Designing a minibinder against 1,4-dihydroxy-2-naphthoyl-CoA hydrolase

The target is 1,4-dihydroxy-2-naphthoyl-CoA hydrolase from Pseudomonadota.

Target sequence: MQKRYFETSIEVRYRDTDSLGHVAAPVYYEYMLQVYLAFMHDLLDIPSDEKIPQIMGKTSCVYVAPVRYGDIVLVRSSVTRFGAKSLDVEYLMDSEGMDKRIATGSSSHVMFDYAANAPIQLSEDFKESVMRFQGSL

Starting binder sequence: GKIKIETEIFDLSDFDNYEDLADFIFKKFNLKLGDVLFIMFFDKDGYLKKDYLAIAYFLDDILKEEIDNFDKVLIIVTKEEDN

Predicted complex (target, then binder):
């Protein structure tokens, strides 16, 4: 069985770039957050104005090649690990125009009940939804 | 509340282990576990190779993973002023 990724294309805006004409490091984190929220809202069938019961507690990015204004970045994301109260996500970022890996990222998310202000167990229903979408970790 | 940004760069070779570096960073910035950190790792040629956006709870784990992989780390802390 082949793993399915959640895919999003992002067009690099002029304001995403620094004085060198390349996408600045903090902007990659905005891309990952945007992709993750889209992935979770789609997966869980949650309206875009409703909070996802999770906190993004750790995110990382490895830079491979620069990206410029007008480039299209294809982001493929998937869940890579289930913990007791957490999950890990990876982000594979490619330049569509050059068919080239430009960055990779990862994030760790803690399941969270905002009303109780406390972490909660990762549900079997959530894990089933992930596996139904992507086939494997 | 007003946003305060504190930064410091560290030579990783100045520390014997990741625990000493983590302790120093916690004390230097008076960190609480929920404080948000941007942590940037540079190679010996000065190139940014990897970074993290994380709460301080993960600082020890991050430094444990990366202390032997890079030359310098830049820590950026964003705090809300209490006054």
């Amino acid at each position: 069985m082949q793993k399915r990724y959640f895919e999003t294309s992002i067009e690099v805006r002029y304001r995403d770039t620094d004085s060198l004409g390349h996408v600045a490091a903090p902007v990659y984190y905005e891309y990952m957050l945007q992709v993750y929220l889209a992935f979770m809202h789609d997966l869980l069938d949650i309206p875009s104005d409703e909070k996802i019961p999770q906190i993004m507690g750790k995110t990382s990015c490895v830079y491979v090649a620069p990206v410029r204004y007008g480039d299209i970045v294809l982001v493929r994301s998937s869940v890579t690990r289930f913990g007791a109260k957490s999950l890990d996500v990876e982000y594979l970022m490619d330049s569509e125009g050059m068919d080239k890996r430009i960055a990779t990222g990862s994030s760790s998310h803690v399941m969270f009940d905002y009303a109780a202000n406390a972490p909660i167990q990762l549900s079997e229903d959530f894990k089933e939804s992930v596996m139904r979408f992507q086939g494997s970790l | 509340g007003k946003i305060k940004i504190e930064t410091e760069i560290f030579d990783l070779s100045d520390f014997d282990n990741y625990e000493d570096l983590a302790d120093f960073i916690f004390k230097k910035f008076n960190l609480k576990l929920g404080d948000v950190l941007f942590i940037m790792f540079f190679d010996k040629d000065g190139y940014l190779k990897k970074d993290y956006l994380a709460i301080a709870y993960f600082l020890d784990d991050i430094l444990k993973e990366e202390i032997d992989n890079f030359d310098k780390v830049l820590i950026i802390v964003t705090k809300e002023e209490d006054n």

The binding verdicts come from assessing interfaces in predicted structures, so both structures and outcomes are computed, not measured.

1. Problem: Is the K49Y, D51E, F58M mutant predicted to bind the target more strongly than the starting design? Solution: No, it appears to bind more weakly. Binder Lys49 and Asp51 lie in strand 3, and Phe58 in helix 2. Neither design can be placed reliably on the target, so no contact explains the drop. The starting design remains the template, the best design so far, from which each mutant is made.

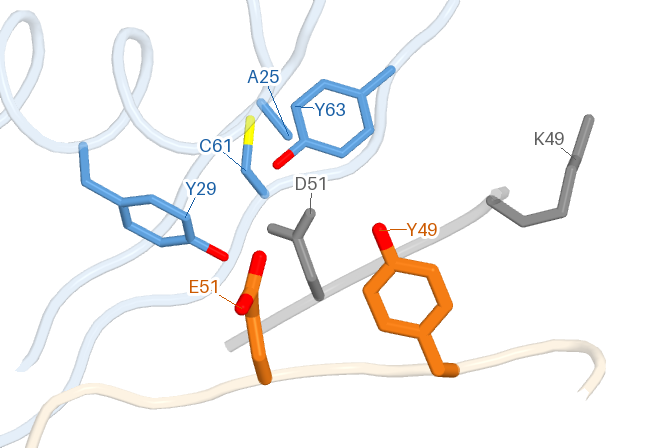
D51E and K49Y near target Ala25, Tyr29, Cys61 and Tyr63, with old side chains gray, new ones orange and target residues blue. Here and below, any dashes link polar atoms that lie close in one sampled model; only those that persist from model to model count as bonds in the text.

2. Problem: Judge the F38G mutant: does predicted binding drop? Solution: Yes, it drops. The replacement strips an aromatic ring from the binder's strand 2 and leaves glycine, which generally suits strands poorly. Either effect could matter, but the binding mode is uncertain before and after. The template keeps Phe38.

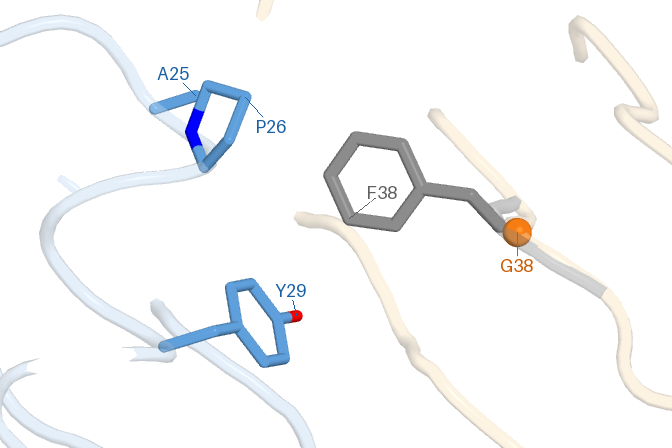
F38G with target Ala25, Pro26 and Tyr29.

3. Problem: Up, down, or flat: predicted binding after Y52W and D61E? Solution: Up. The binder now takes a well-defined position. In its strand 3, Trp52 rests against target Lys58 and Ser60 and makes a backbone hydrogen bond to target Tyr29. In its helix 2, Glu61 forms a salt bridge with target Lys58. Tryptophan's broader ring may cover the lysine's hydrocarbon stem better, and glutamate reaches one carbon farther than aspartate, though their contributions cannot be separated. This mutant becomes the template.

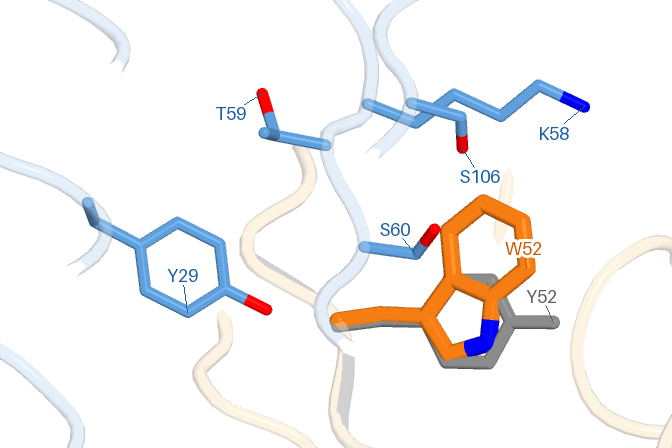
Y52W with target Tyr29, Lys58, Thr59 and Ser60.

4. Problem: Good or bad for predicted binding: W52L, A54W and I55Q? Solution: Bad, by a wide margin. All three sit in the binder's strand 3. In the template, Trp52 and Ala54 lie against target Lys58, while Ile55 pairs its backbone with target Gly57. The mutant has no dependable placement. Losing the ring at 52, crowding position 54 or making position 55 polar could each be responsible, and none of the replacements is kept.

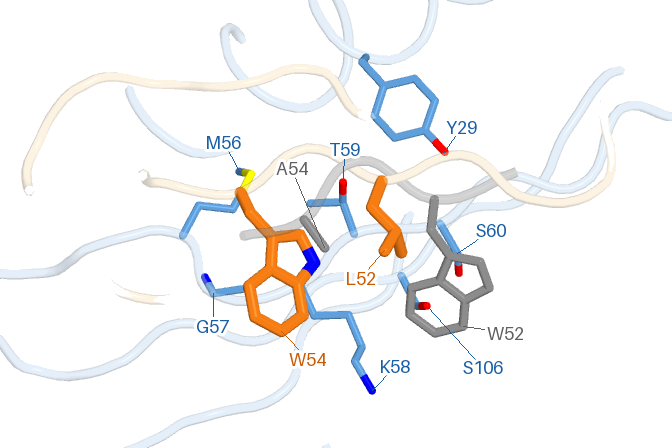
W52L and A54W with target Tyr29 and the stretch from Met56 to Ser60.

5. Problem: So if I introduce D51Q and E61D, does predicted binding go down? Solution: Yes, it drops sharply. Binder Asp51, in strand 3, hydrogen-bonds to and touches target Tyr29 and Tyr63, and pairs its backbone with target Cys61. Glutamine may be too long for that spot, while aspartate at binder position 61 may fall short of target Lys58. The mutant's position is too uncertain to test either idea, and the template stands.

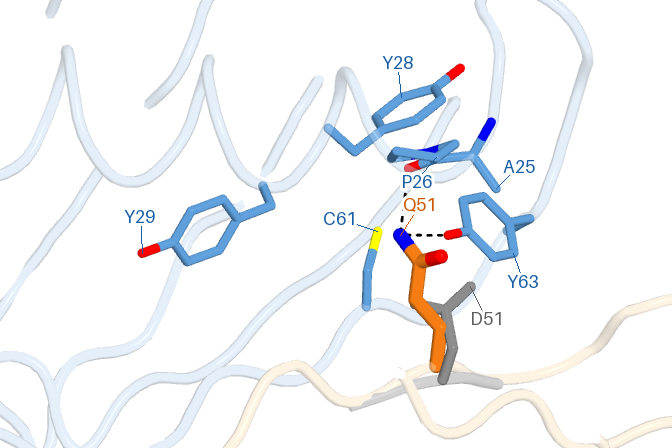
D51Q with target residues including Tyr29, Cys61 and Tyr63.

6. Problem: Suppose L48M, K49F and E61S were present. Would this be a poorer binder in the prediction? Solution: Yes, a much poorer one. In the template, loop residue Leu48 leans on target Tyr63, Lys49 in strand 3 pairs backbones with that same tyrosine, and Glu61 supplies the salt bridge. The mutant no longer docks convincingly. Serine has no charge to offer target Lys58, which is a plausible cause, but the other replacements may share the blame. All three are discarded.

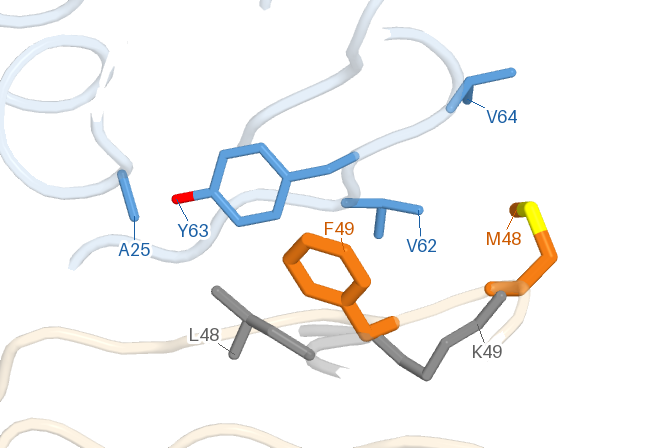
K49F and L48M with target Ala25, Val62, Tyr63 and Val64.

7. Problem: Is the D51S mutant predicted to bind the target more strongly? Solution: Yes, it appears to bind far more strongly. Binder Ser51 keeps the hydrogen bonds to target Tyr29 and Tyr63 and the backbone pairing with target Cys61. It still nestles against Tyr63 but no longer against Tyr29, and binder Phe38 gains contact with target Pro26. This lone replacement earns the credit. A likely reason is that a small, neutral hydroxyl satisfies the tyrosines without the cost of burying a charge, and lets the surfaces settle closer. Ser51 joins the template.

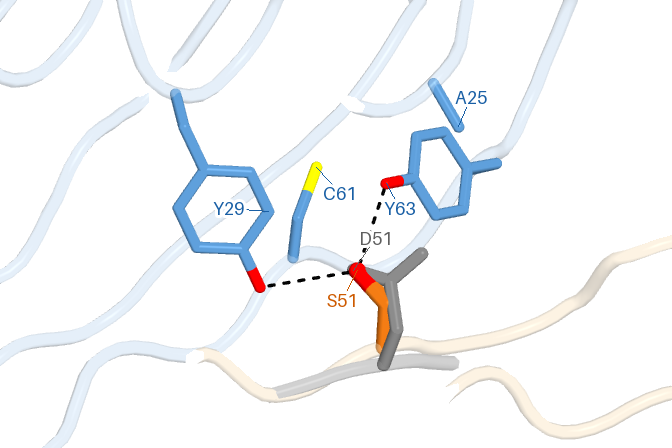
D51S with target Ala25, Tyr29, Cys61 and Tyr63.

8. Problem: Judge the Y18H, E80Y mutant: does modelled binding drop? Solution: No, it holds steady. Binder position 18 is in helix 1 and position 80 in strand 4. Neither touches the target consistently with the old or new side chain, which probably explains why changes of size and charge matter so little. The template is unchanged.

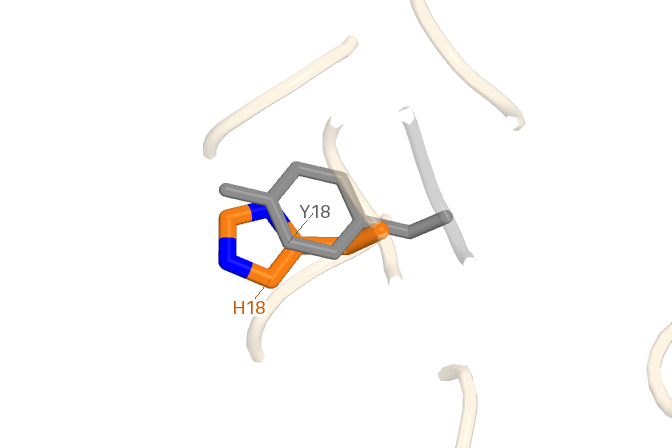
Y18H, with no target residue near enough to draw.

9. Problem: Up, down, or flat: computed binding after I25V? Solution: Flat. Valine trims one carbon from binder Ile25 in helix 1 while staying branched and hydrophobic. Neither residue has a lasting contact with the target, and the template retains Ile25.

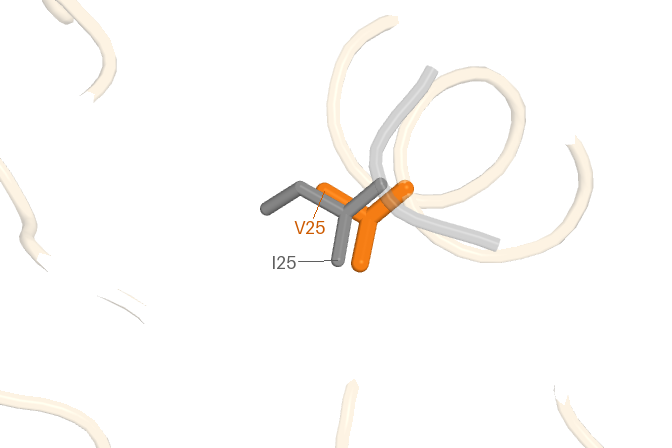
I25V, with no target residue within drawing range.

10. Problem: Good or bad for predicted binding: F38Q and K50R? Solution: Very bad. Binder Phe38 reaches from strand 2 to target Pro26 and Tyr29, and binder Lys50 in strand 3 lies along target Val62. The mutant lacks a clear binding mode. Polar glutamine seems a poor substitute for a ring facing proline and tyrosine, although the bulkier head of arginine may also interfere. Neither replacement is adopted.

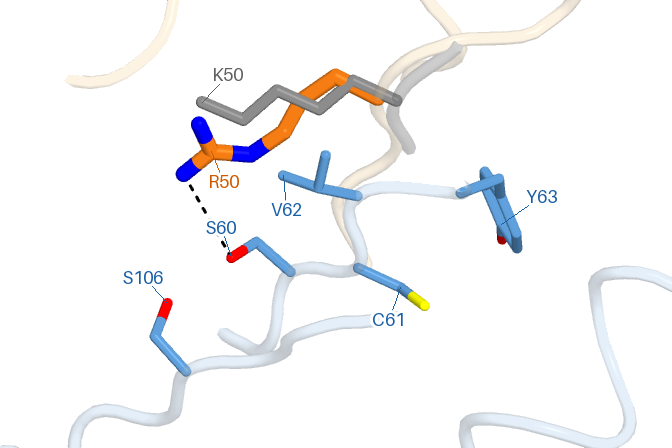
K50R with target Ser60, Cys61, Val62 and Tyr63.

11. Problem: So if I introduce S51I and F58Y, is binding expected to go down? Solution: Yes, it drops steeply. Binder Ser51 hydrogen-bonds to target Tyr29 and Tyr63, while binder Phe58 in helix 2 covers target Gly57 and Lys58. With the replacements, no reliable complex emerges. Isoleucine adds bulk and has no side-chain group for hydrogen bonding, so it probably fits badly, but the hydroxyl added at binder position 58 cannot be cleared. The template stays.

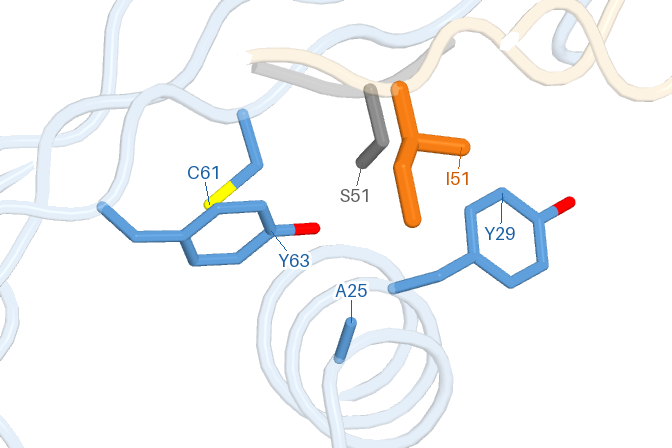
S51I with target Ala25, Tyr29, Cys61 and Tyr63.

12. Problem: Suppose F38Y, K49H and F58I were present. Would the model make this a poorer binder? Solution: Yes, a far poorer one. The template uses Phe38 against target Pro26 and Tyr29, the Lys49 backbone against target Tyr63, and Phe58 against target Gly57 and Lys58. The mutant cannot be positioned with confidence. An extra hydroxyl at binder position 38 or the missing ring at 58 may spoil a close fit, and His49 may disturb the strand. None is carried forward.

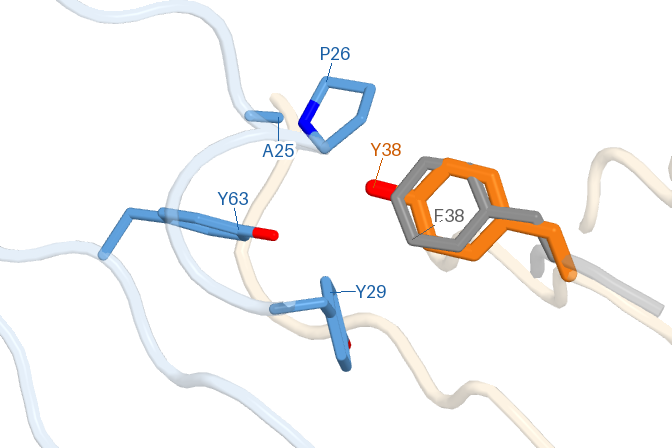
F38Y with target Ala25, Pro26, Tyr29 and Tyr63.

13. Problem: Is the S51W, E61Q mutant predicted to bind the target more strongly? Solution: No, it appears to bind far more weakly. Tryptophan puts the largest side chain where binder Ser51 fits beside target Tyr29 and Tyr63. Glutamine keeps the length of binder Glu61 but removes the charge that pairs with target Lys58. Crowding, the missing salt bridge or both could explain why the binder loses its defined position. The template is retained.

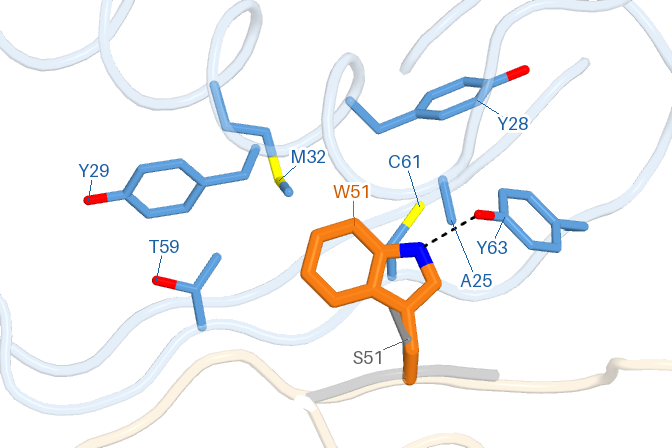
S51W with target residues including Tyr29, Met32, Cys61 and Tyr63.

14. Problem: Judge the F42Y mutant: does predicted binding drop? Solution: No, it holds steady. Binder Phe42 shares strand 2 with Phe38 but makes no persistent target contact, and neither does Tyr42. The added hydroxyl apparently has nothing to gain or disrupt at the interface, so the template keeps Phe42.

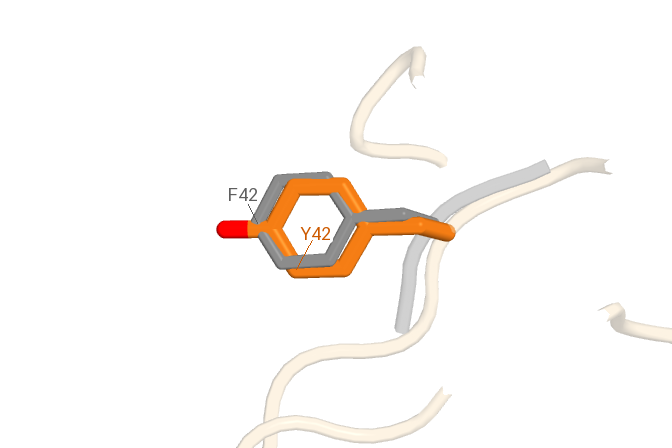
F42Y, with no target residue close enough to show.

15. Problem: Up, down, or flat: modelled binding after I55F, Y57F and L74H? Solution: Up. Binder Phe55 in strand 3 preserves the backbone hydrogen bond with target Gly57 and adds packing against target Ile55 and Gly57. Binder Phe38 also reaches target Ala25. Binder positions 57, in helix 2, and 74, in strand 4, have no consistent contact before or after. A ring lying over glycine and beside a hydrophobic side chain is the likeliest source of the gain, though no mutant isolates it. All three replacements enter the template.

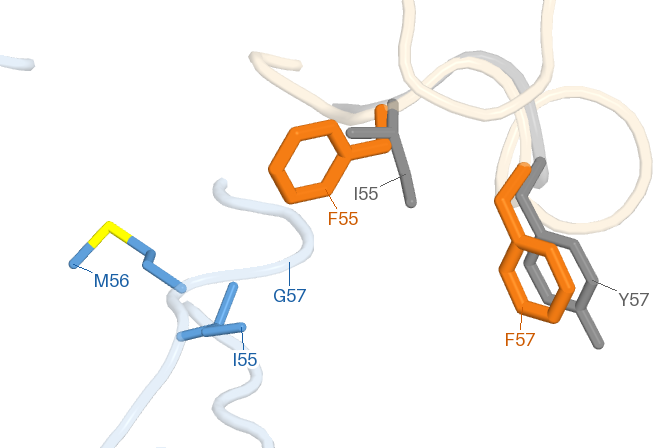
Binder replacements I55F and Y57F with target Ile55, Met56 and Gly57.

16. Problem: Good or bad for predicted binding: I25V in this new template? Solution: Neither good nor bad. As before, this position in the binder's helix 1 has no regular target partner as either isoleucine or valine. Ile25 stays.

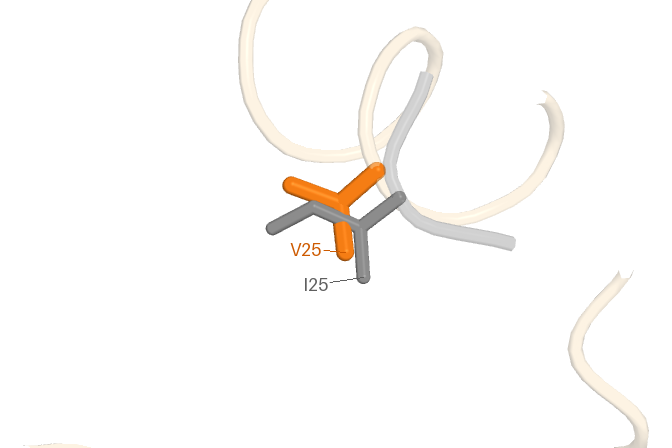
I25V, with no target residue near enough to appear.

17. Problem: So if I introduce L21M, E66D and D71S, does computed binding go down? Solution: No, it holds steady. These binder positions, in helix 1, helix 2 and strand 4 respectively, make no sustained target contact in either form. Elsewhere, binder Phe38 loses touch with target Ala25, and binder Trp52 with target Thr59, which suggests that those particular contacts contribute little. The template is unchanged.

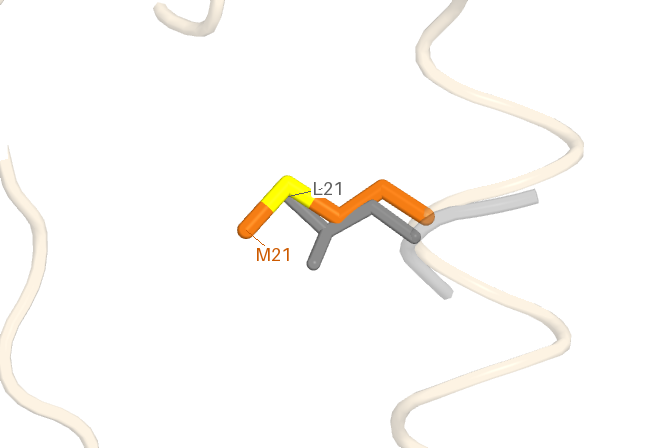
L21M, with no target residue within drawing range.

18. Problem: Suppose V36I and D71S were present. Would we expect a poorer binder? Solution: No, one predicted to be about as good as before. Binder Val36 in strand 2 gains a carbon and Asp71 in strand 4 loses its charge, but neither position engages the target steadily before or after. Neither replacement is kept.

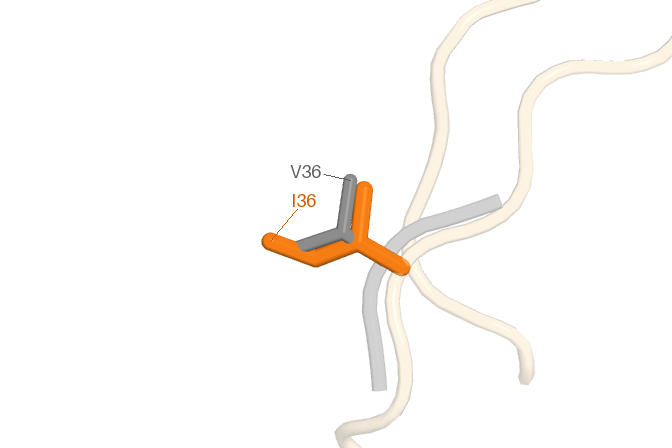
V36I, with no target residue close enough to draw.

19. Problem: Is the A22S, F26W, K28R mutant predicted to bind the target more strongly? Solution: No, it appears comparable. All three replacements fall in the binder's helix 1. The new hydroxyl, larger ring and longer basic side chain find no lasting target contact, just like their predecessors, and the template stands.

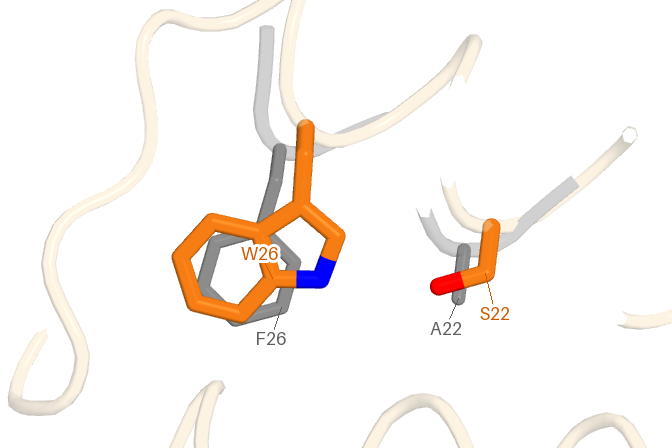
A22S and F26W, with no target residue near enough to show.

The best design overall is mutant 15, which carries D51S, Y52W, I55F, Y57F, D61E and L74H. It is predicted to bind far better than the starting design, and its interface is modelled with confidence.

Final binder sequence: GKIKIETEIFDLSDFDNYEDLADFIFKKFNLKLGDVLFIMFFDKDGYLKKSWLAFAFFLDEILKEEIDNFDKVHIIVTKEEDN

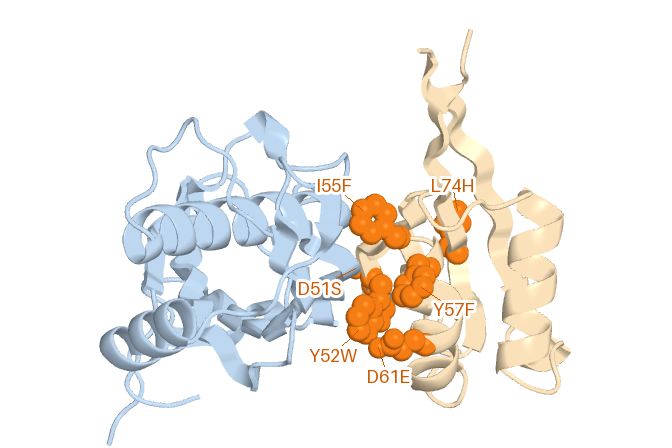
The whole final complex, with the target pale blue, the binder pale orange and side chains that differ from the start as orange spheres.

The predictions favor a binder that lays a strand alongside the target strand running from Gly57 to Tyr63. Binder Lys49, Ser51, Leu53 and Phe55 pair their backbones with target Tyr63, Cys61, Thr59 and Gly57, respectively. The clearest side-chain preference is at binder position 51, where small, neutral, polar serine suits target Tyr29 and Tyr63.

Around that strand, the favored designs use aromatic side chains: binder Phe38 on the target's helical patch of Ala25, Pro26 and Tyr29, binder Trp52 over target Lys58 to Ser60, binder Phe55 by target Ile55 and Gly57, and binder Phe58 on target Gly57 and Lys58. A long acidic side chain at binder position 61 complements target Lys58. Binder Leu48, Lys50, Leu53 and Ala54 complete the packing against target Tyr63, Val62, Tyr29 and Lys58, respectively.

The predictions argue against bulk or charge at binder position 51, against shortening or neutralizing Glu61, and against giving up Phe38, Trp52 or Phe58, although most of these warnings come from mutants with several replacements. Changes confined to positions away from the interface, such as those in helix 1, leave predicted binding about where it is.